The target is a bacterial NUDIX hydrolase.

Target sequence: MTKKSAGLLMYRTQNHRLEVLLVHSGGPYWANRRWQAWTIPKGEIFPGEDTFEAAKREFFEETGQTPVGDFRPLQPVRQAGGKLVYAWAFEGNFNPAALRSNTFLLEWPPHSGVLKEFPEVDQAAWFELEEARKRIIKAQGQFLDQLVQVLDQVPLA

Starting binder sequence: SPEEEIAAILFEFFEDTPELQNHLPELFKQSLEMFQAEPSEEGYEKIRAFAEAEHKRLVAEWKASQ

Structure prediction before any mutation:
Amino acid sequence: MTKKSAGLLMYRTQNHRLEVLLVHSGGPYWANRRWQAWTIPKGEIFPGEDTFEAAKREFFEETGQTPVGDFRPLQPVRQAGGKLVYAWAFEGNFNPAALRSNTFLLEWPPHSGVLKEFPEVDQAAWFELEEARKRIIKAQGQFLDQLVQVLDQVPLA
Amino acid sequence: SPEEEIAAILFEFFEDTPELQNHLPELFKQSLEMFQAEPSEEGYEKIRAFAEAEHKRLVAEWKASQ
Repeated sequence: MTKKSAGLLMYRTQNHRLEVLLVHSGGPYWANRRWQAWTIPKGEIFPGEDTFEAAKREFFEETGQTPVGDFRPLQPVRQAGGKLVYAWAFEGNFNPAALRSNTFLLEWPPHSGVLKEFPEVDQAAWFELEEARKRIIKAQGQFLDQLVQVLDQVPLA
Repeated sequence: SPEEEIAAILFEFFEDTPELQNHLPELFKQSLEMFQAEPSEEGYEKIRAFAEAEHKRLVAEWKASQ
């Protein structure tokens, strides 16, 4: 089955180093490093929705910031379970402390009968490329590779 | 590693249903056992199918309980 999502790879130069913005999925089980629950801001494309518009909508929903700038399409990436992710790169800035997220309920602690509220996105952070590659889900490392290639060429925005 | 690939598969199916993440430790264990029994790309394909089927089942159960 092919599921499709769309997202944005926001980048910046900080202290002469290229950094990218990643977000972390919330909840006490995703906190375990095993899951590598860092991705670009992304989400499901609604029926009839333009893929680029979905990417912008999801970025706003997950960060609270309207994405503006010159957007460069990246080649889609197929993830380990078969999902196809479309993405655009753009230069911008975001304050991780301004992160806003919808919430969900989950029984916690296990078997307690107590539902606790958790954010769907519990962290946003800027990473230099080497650290981003270690944190991001493995398939999306291809977006980082493409970003480097795009920025190494002499591109017109 | 097989563990990293299995984790990526499970995260992908469950990331959009965070209410169901409590099932992940058991699903990871089961998926690893499936891979140990068939350590191949075909084994990964069976794990993808298993993860998809379990996710659909759990979503249906969760919706019925709302």

All structures and shifts in binding described here are computed predictions, and none has been checked by experiment.

Trial 1 applies A7P+F11L+E15Q to the starting design, and predicted binding is weaker. In the binder's first helix, Leu11 fails to reach target Ser25 and Thr39, both covered by Phe11. Binder Gln15 hydrogen-bonds to target Ser25 and Lys42 but gives up salt bridges to Lys42 and Lys83. Either loss could matter, while binder Pro7 keeps the alanine's contacts.

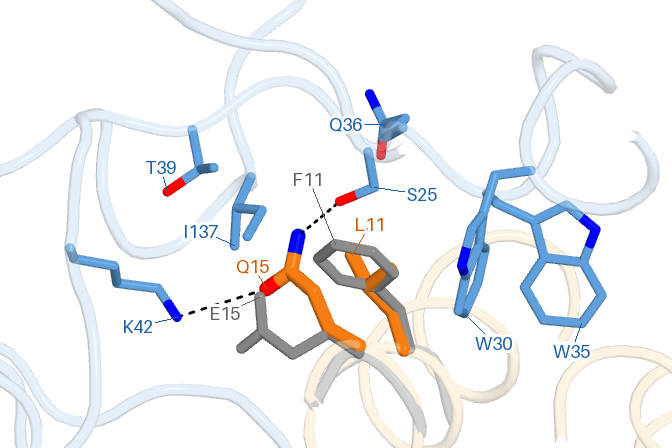
F11L+E15Q, with old side chains in gray, new ones in orange and target residues, including Ser25, Thr39 and Lys42, in blue. In every panel, a dashed line is a polar contact in that particular model; only those that persist from model to model count as bonds in the text.

Trial 2, E15S+F28R+E42A, ranks better and becomes the running best. Binder Ser15 replaces the salt bridges with a hydrogen bond to target Lys42. In the second helix, binder Arg28 leaves target Arg34 and Trp35 and lies near the like-charged Arg33, while binder position 42 stays off the interface. The pose shifts and binder Phe11 gains target Trp38, so the benefit may come from the new seating.

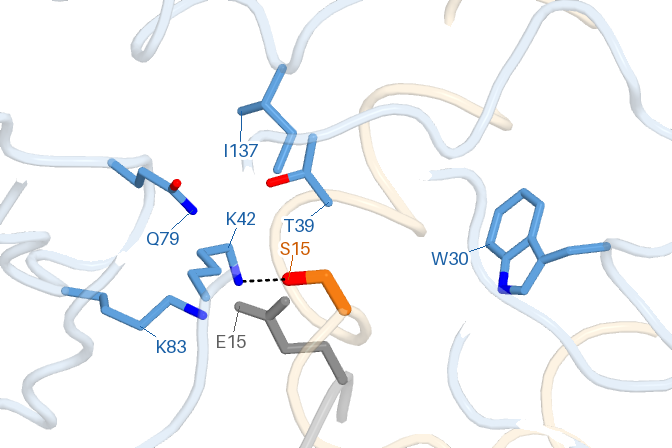
E15S near target Thr39, Lys42 and Lys83.

With E12K+S15A+E19L in trial 3, predicted binding is greatly reduced. The changes remove the side chains that hydrogen-bond to the target's Ala80 backbone and Lys42. The variant cannot be placed reliably, so there are no new contacts to explain the result.

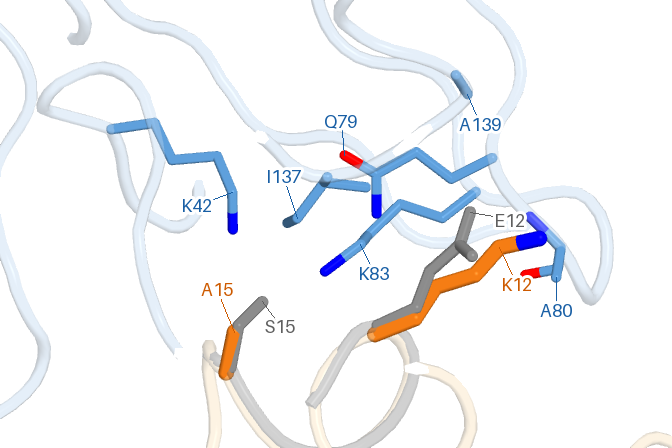
E12K+S15A laid onto the earlier design's pose, near target Lys42, Gln79 and Ala80.

Trial 4, A7D+E19Q+N22S, leaves predicted binding essentially unchanged and is not kept. Binder Asp7 gains a hydrogen bond to target Tyr29 and a salt bridge to Arg33. Binder Ser22 loses the asparagine's contact with target Leu106 and its hydrogen bond to the Glu107 backbone. These effects may cancel, or both may be small.

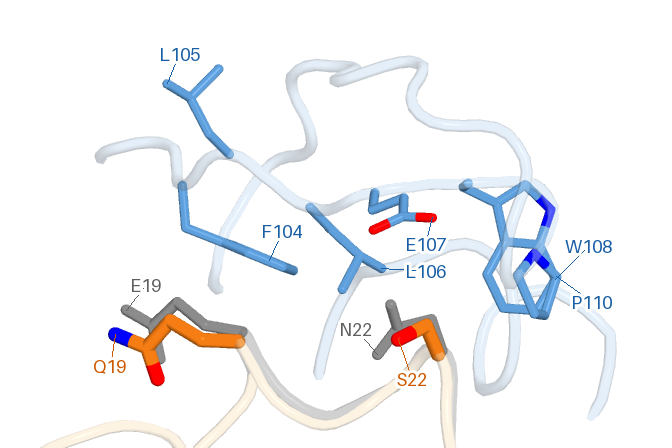
E19Q+N22S beside target Leu106, Glu107 and Trp108.

In trial 5, A7D+R28H+E52N makes the modelled interaction stronger, and all three changes enter the running best. Binder Asp7 again engages target Tyr29 and Arg33. Binder His28 removes a positive charge near target Arg33 and hydrogen-bonds to Tyr29, while binder Asn52 largely withdraws from target Gly81. Acid and neutral ring plausibly suit this basic, aromatic patch together, though no change is isolated.

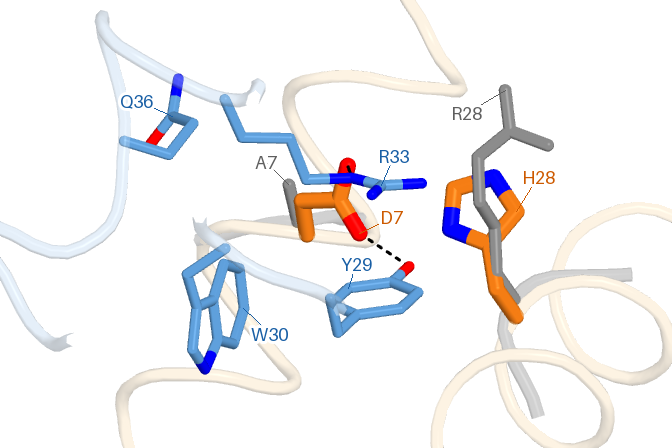
A7D+R28H with target Tyr29, Trp30, Arg33 and Gln36.

Trial 6, D7L+F13Y+L24V, ranks far worse. Binder Leu7 touches target Arg33 but can form neither the salt bridge nor the hydrogen bond to Tyr29, and the shorter binder Val24 also loses that tyrosine. The pose shifts, drawing binder Phe11 off target Trp38 and Thr39. A new hydrogen bond from binder Tyr13 to the target Gly81 backbone apparently cannot compensate.

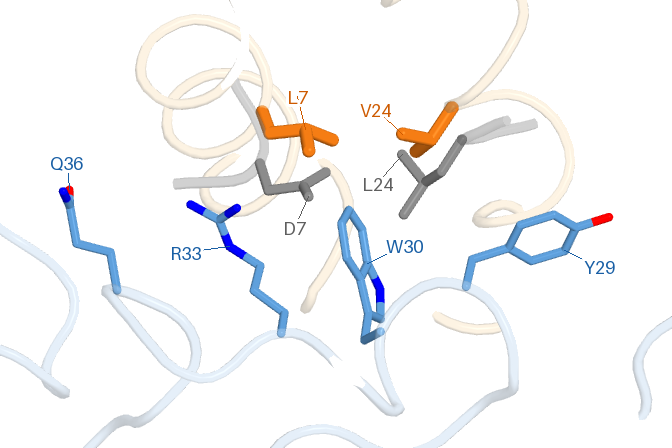
D7L+L24V near target Tyr29, Trp30 and Arg33.

E4T+L24Y+V59R reduces predicted binding in trial 7. Binder Tyr24 retains target Tyr29 and Trp30, binder Thr4 rests against target Gln36, and binder Arg59, in the third helix, pairs with target Glu44. The only loss is between binder Asn22 and target Pro110, so the contacts do not readily explain the outcome.

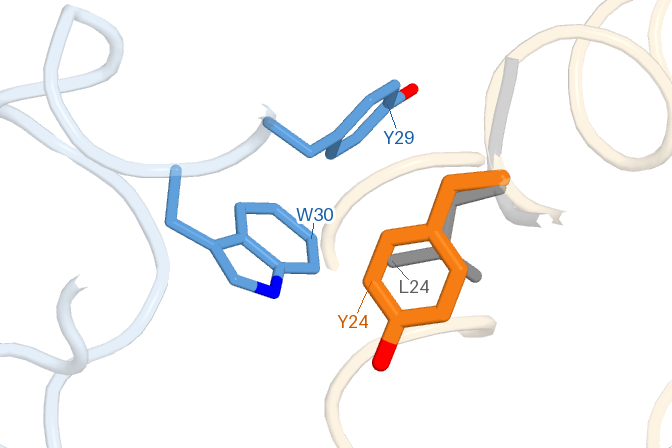
L24Y against target Tyr29 and Trp30.

Trial 8, N22S+H55L+V59E, ranks about the same, and the running best stands. Binder Ser22 keeps the asparagine's packing partners without its hydrogen bond to the target Glu107 backbone, suggesting that this bond is dispensable. Binder Glu59 forms a salt bridge with target Lys3 but also approaches the acidic Glu44.

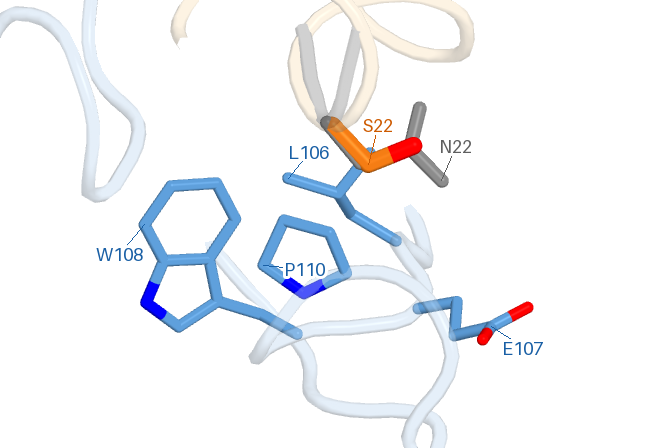
N22S with target Leu106, Glu107, Trp108 and Pro110.

In trial 9, F11V+F13Q+D16W gives much weaker predicted binding. Binder Val11 retains only target Trp30 from the broad pocket that the phenyl ring occupies. In the binder's loop, Trp16 forfeits the aspartate's salt bridges to target Lys42 and Lys83. Both losses probably contribute, and binder Gln13 also loses target Gly81.

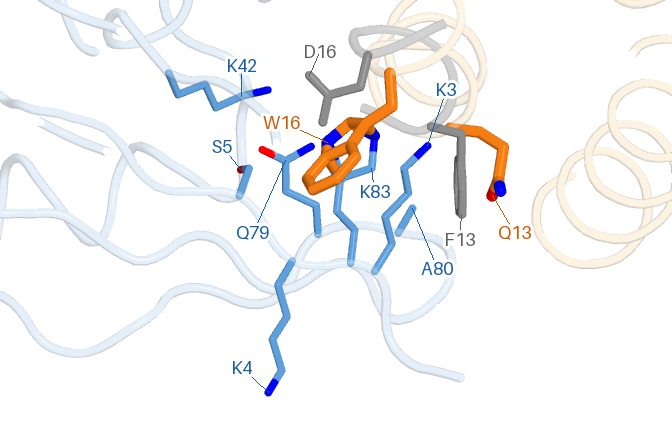
F13Q+D16W near target Ser5, Lys42, Ala80 and Lys83.

Trial 10 introduces D7Q+F11W+P18W, and the modelled interaction gets much weaker. Binder Gln7 lacks the aspartate's salt bridge and hydrogen bond. Binder Trp11, although larger than phenylalanine, loses target Ser25 and Trp38, suggesting that shape matters more than bulk. Binder Trp18 adds a hydrogen bond to the target Glu120 backbone, but those to target Gln79 and Lys42 disappear elsewhere.

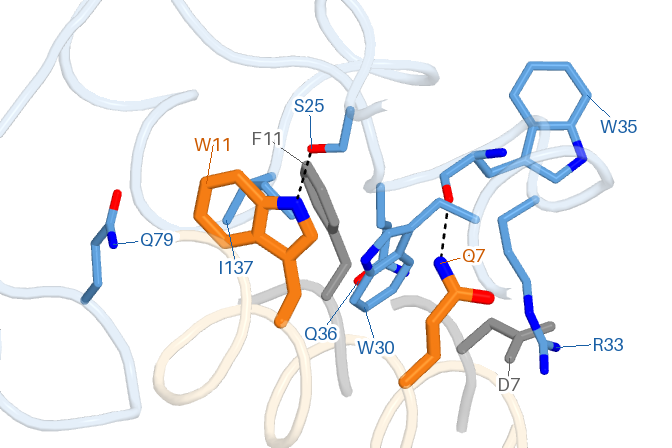
D7Q+F11W among target Ser25, Trp30, Arg33 and Ile137.

D7S+A8M+F11L ranks worse in trial 11. Binder Ser7 hydrogen-bonds to target Tyr29 and Arg33, binder Glu3 takes over the salt bridge, and binder Met8 meets target Gln36. With that patch still engaged, the likelier cause is binder Leu11, which misses target Ser25, Trp38 and Thr39.

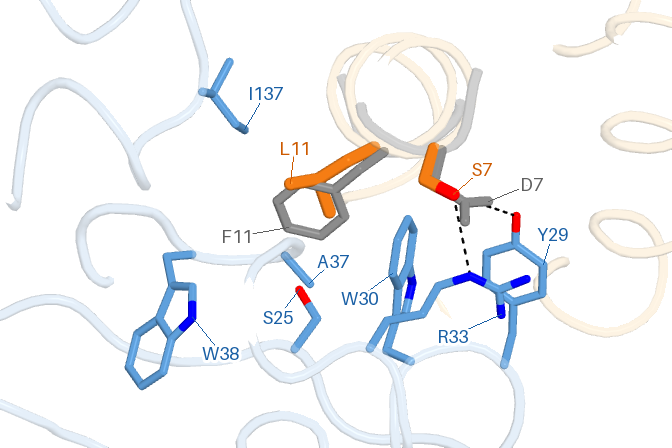
D7S+F11L with target Tyr29, Arg33 and Trp38.

After E4N+E12R+E19Q in trial 12, predicted binding is about the same, and the changes are not kept. Binder Arg12 loses the glutamate's hydrogen bond to the target Ala80 backbone and only grazes the surface, while binder Asn4 gains a hydrogen bond to target Gln36. Either this gain compensates or binder Glu12 matters less than its contacts suggest. Charge reversal alone therefore seems unlikely to explain trial 3.

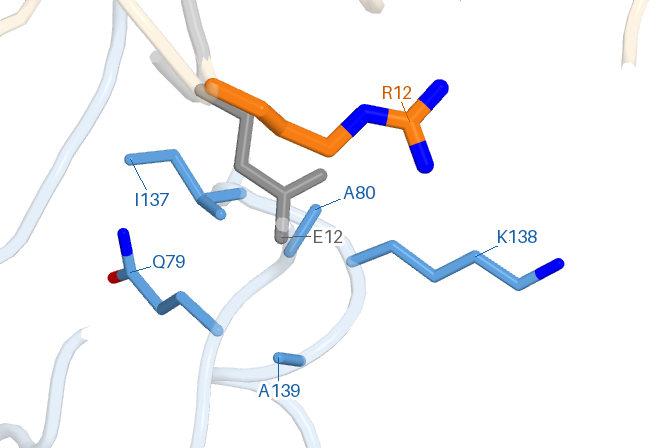
E12R near target Gln79, Ala80 and Ile137.

Trial 13, L20V+Q21E+N22H, weakens the modelled interaction. At the start of the binder's second helix, Glu21 hydrogen-bonds to the backbone of target Trp30 instead of Gly26, consistent with losing the amide's hydrogen-bond donor. Binder His22 loses target Leu106 and Glu107. Neither residue now reaches that leucine, which may add to the cost.

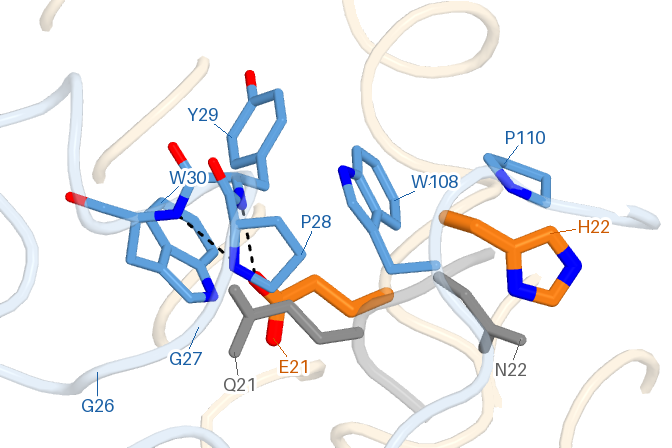
Q21E+N22H beside target Gly26, Tyr29, Trp30 and Trp108.

In trial 14, E12K+S15M+Q21E ranks far worse. All three changes replace hydrogen-bonding side chains, whose target partners are Lys42 and the backbones of Ala80, Gly26 and Tyr29. No dependable binding mode emerges, leaving the cause unresolved.

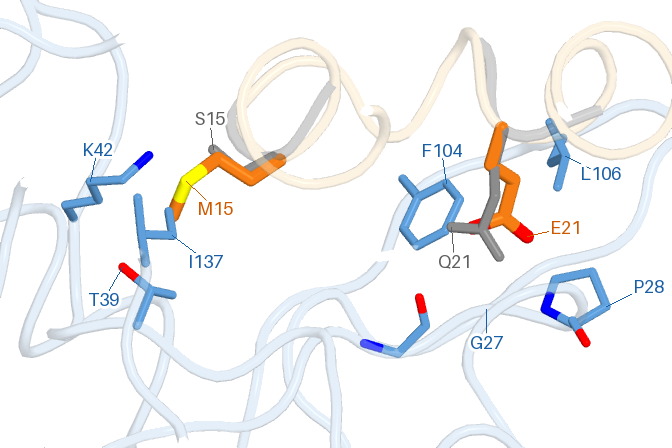
S15M+Q21E laid onto the earlier design's pose, near target Gly26, Lys42 and Leu106.

With D7M+E19L+N22K in trial 15, predicted binding is reduced. Binder Met7 lies against target Tyr29 and Arg33 without the aspartate's polar bonds. Binder Lys22 keeps only target Trp108, and binder Leu19 remains as peripheral as the glutamate. The added hydrophobic surface seems a poor substitute for the lost contacts.

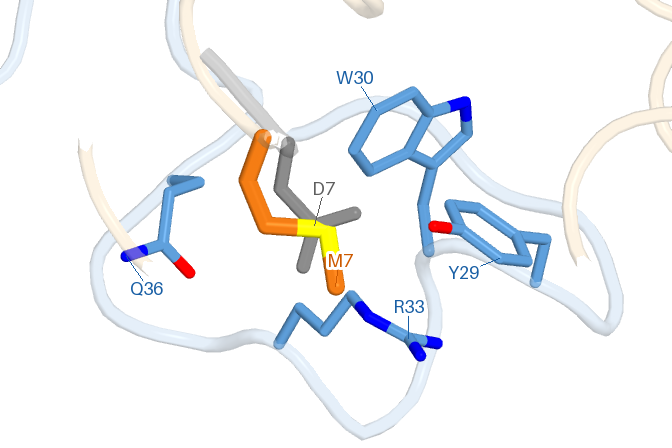
D7M near target Tyr29, Arg33 and Gln36.

Trial 16, L10K+S15G+L24F, makes predicted binding much weaker. Binder Gly15 loses the hydrogen bond to target Lys42 and may loosen the helix. Binder Lys10 and Phe24 both contact target Trp30, while binder Asp7 loses hold of target Tyr29 and Trp30, perhaps through crowding around these rings.

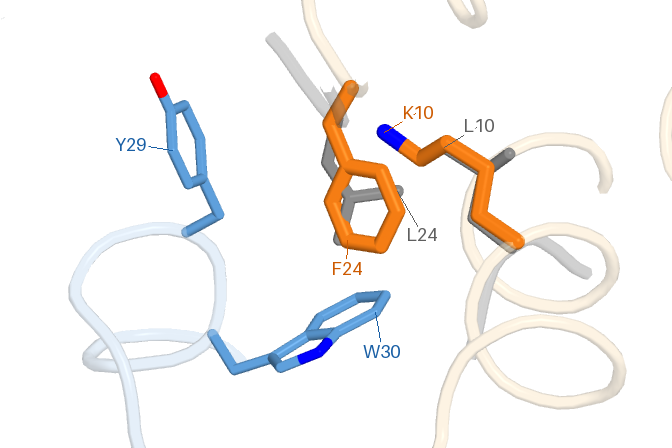
L10K+L24F beside target Tyr29 and Trp30.

D7Q+F11V+D16E ranks far worse in trial 17. Binder Glu16 preserves both salt bridges but loses target Ser5, Gly43 and Glu44, so length may matter alongside charge. Binder Val11 again covers less of its pocket, and binder Gln7 has only a hydrogen bond to target Arg33. Their shares of the loss cannot be separated.

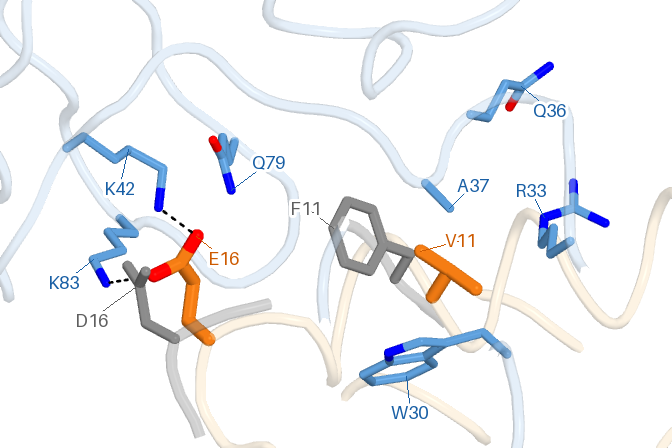
F11V+D16E with target Trp30, Ala37, Lys42 and Lys83.

In trial 18, E12W+D16V+H28M greatly reduces predicted binding. Hydrophobic side chains replace polar ones that engage target Ala80, Lys42, Lys83 and Tyr29. Losing those bonds is a plausible cause, but the modelled placement is too uncertain to show it.

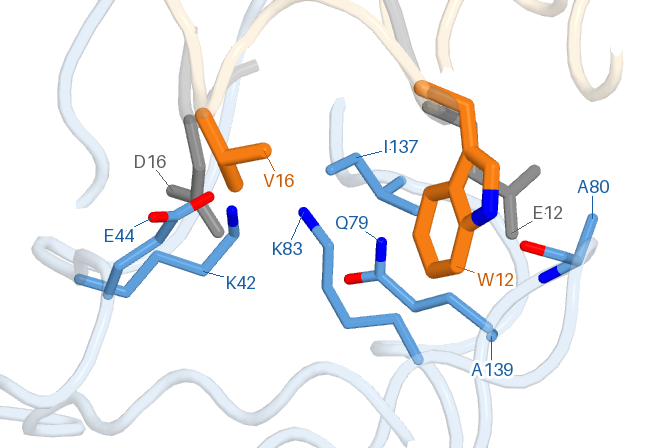
E12W+D16V laid onto the earlier design's pose, near target Lys42, Ala80 and Lys83.

Trial 19 introduces F11M+E12G+E19D, and the modelled interaction gets weaker. Like leucine, binder Met11 holds target Trp30, Ala37 and Ile137 but misses Ser25, Trp38 and Thr39. Binder Gly12 loses the hydrogen bonds to target Gln79 and Ala80, while binder Asp19 stays marginal. A looser fit of the first helix is the likely explanation.

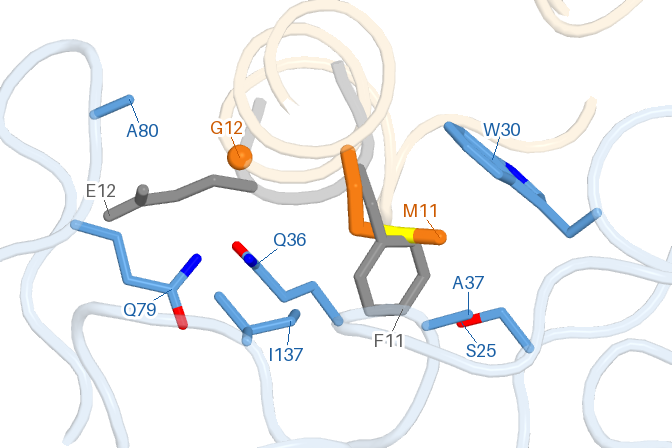
F11M+E12G among target Trp30, Gln79, Ala80 and Ile137.

The overall best is the design from trial 5, which carries A7D+E15S+F28H+E42A+E52N relative to the start. It ranks far better than the starting design, and its interface is predicted with confidence.

Final binder sequence: SPEEEIDAILFEFFSDTPELQNHLPELHKQSLEMFQAEPSEAGYEKIRAFANAEHKRLVAEWKASQ

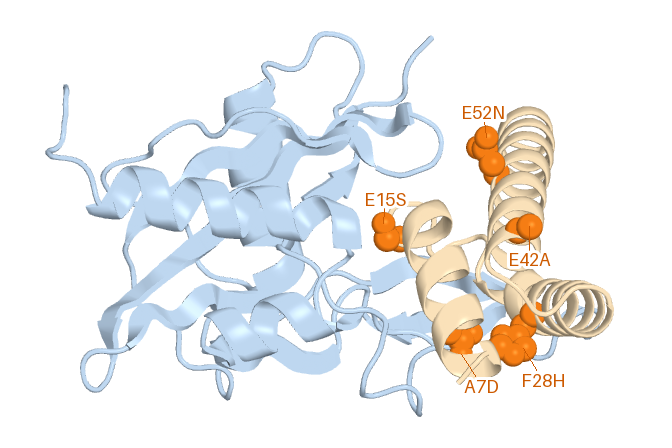
The final complex, with the target in pale blue, the binder in pale orange and side chains that differ from the start as orange spheres.

Against this target, the predictions favor a phenylalanine anchor surrounded by well-placed polar groups. Binder Phe11 spans target Ser25, Trp30, Ala37, Trp38, Thr39 and Ile137, and every variant with leucine, valine, methionine or tryptophan there ranks lower, though always alongside other changes. Short acids suit the basic patches: binder Asp7 for target Arg33 and the nearby Tyr29, and binder Asp16 for target Lys42 and Lys83. The favored design also uses neutral hydrogen-bonding groups, with binder Ser15 at target Lys42, binder Gln21 at the target Gly26 and Tyr29 backbone, and binder His28 at target Tyr29. Binder Leu24 covers target Tyr29 and Trp30, and variants with smaller or aromatic replacements rank lower.

There is some latitude at binder position 22, where serine appears tolerated, and at position 12, where an arginine variant holds level although those with lysine, tryptophan or glycine do not. Binder position 19 makes little contact with any side chain tried. The predictions argue against replacing the phenyl anchor, exchanging either aspartate for a hydrophobic residue, or adding bulk at binder positions 10 and 24 beside the target's aromatic loop.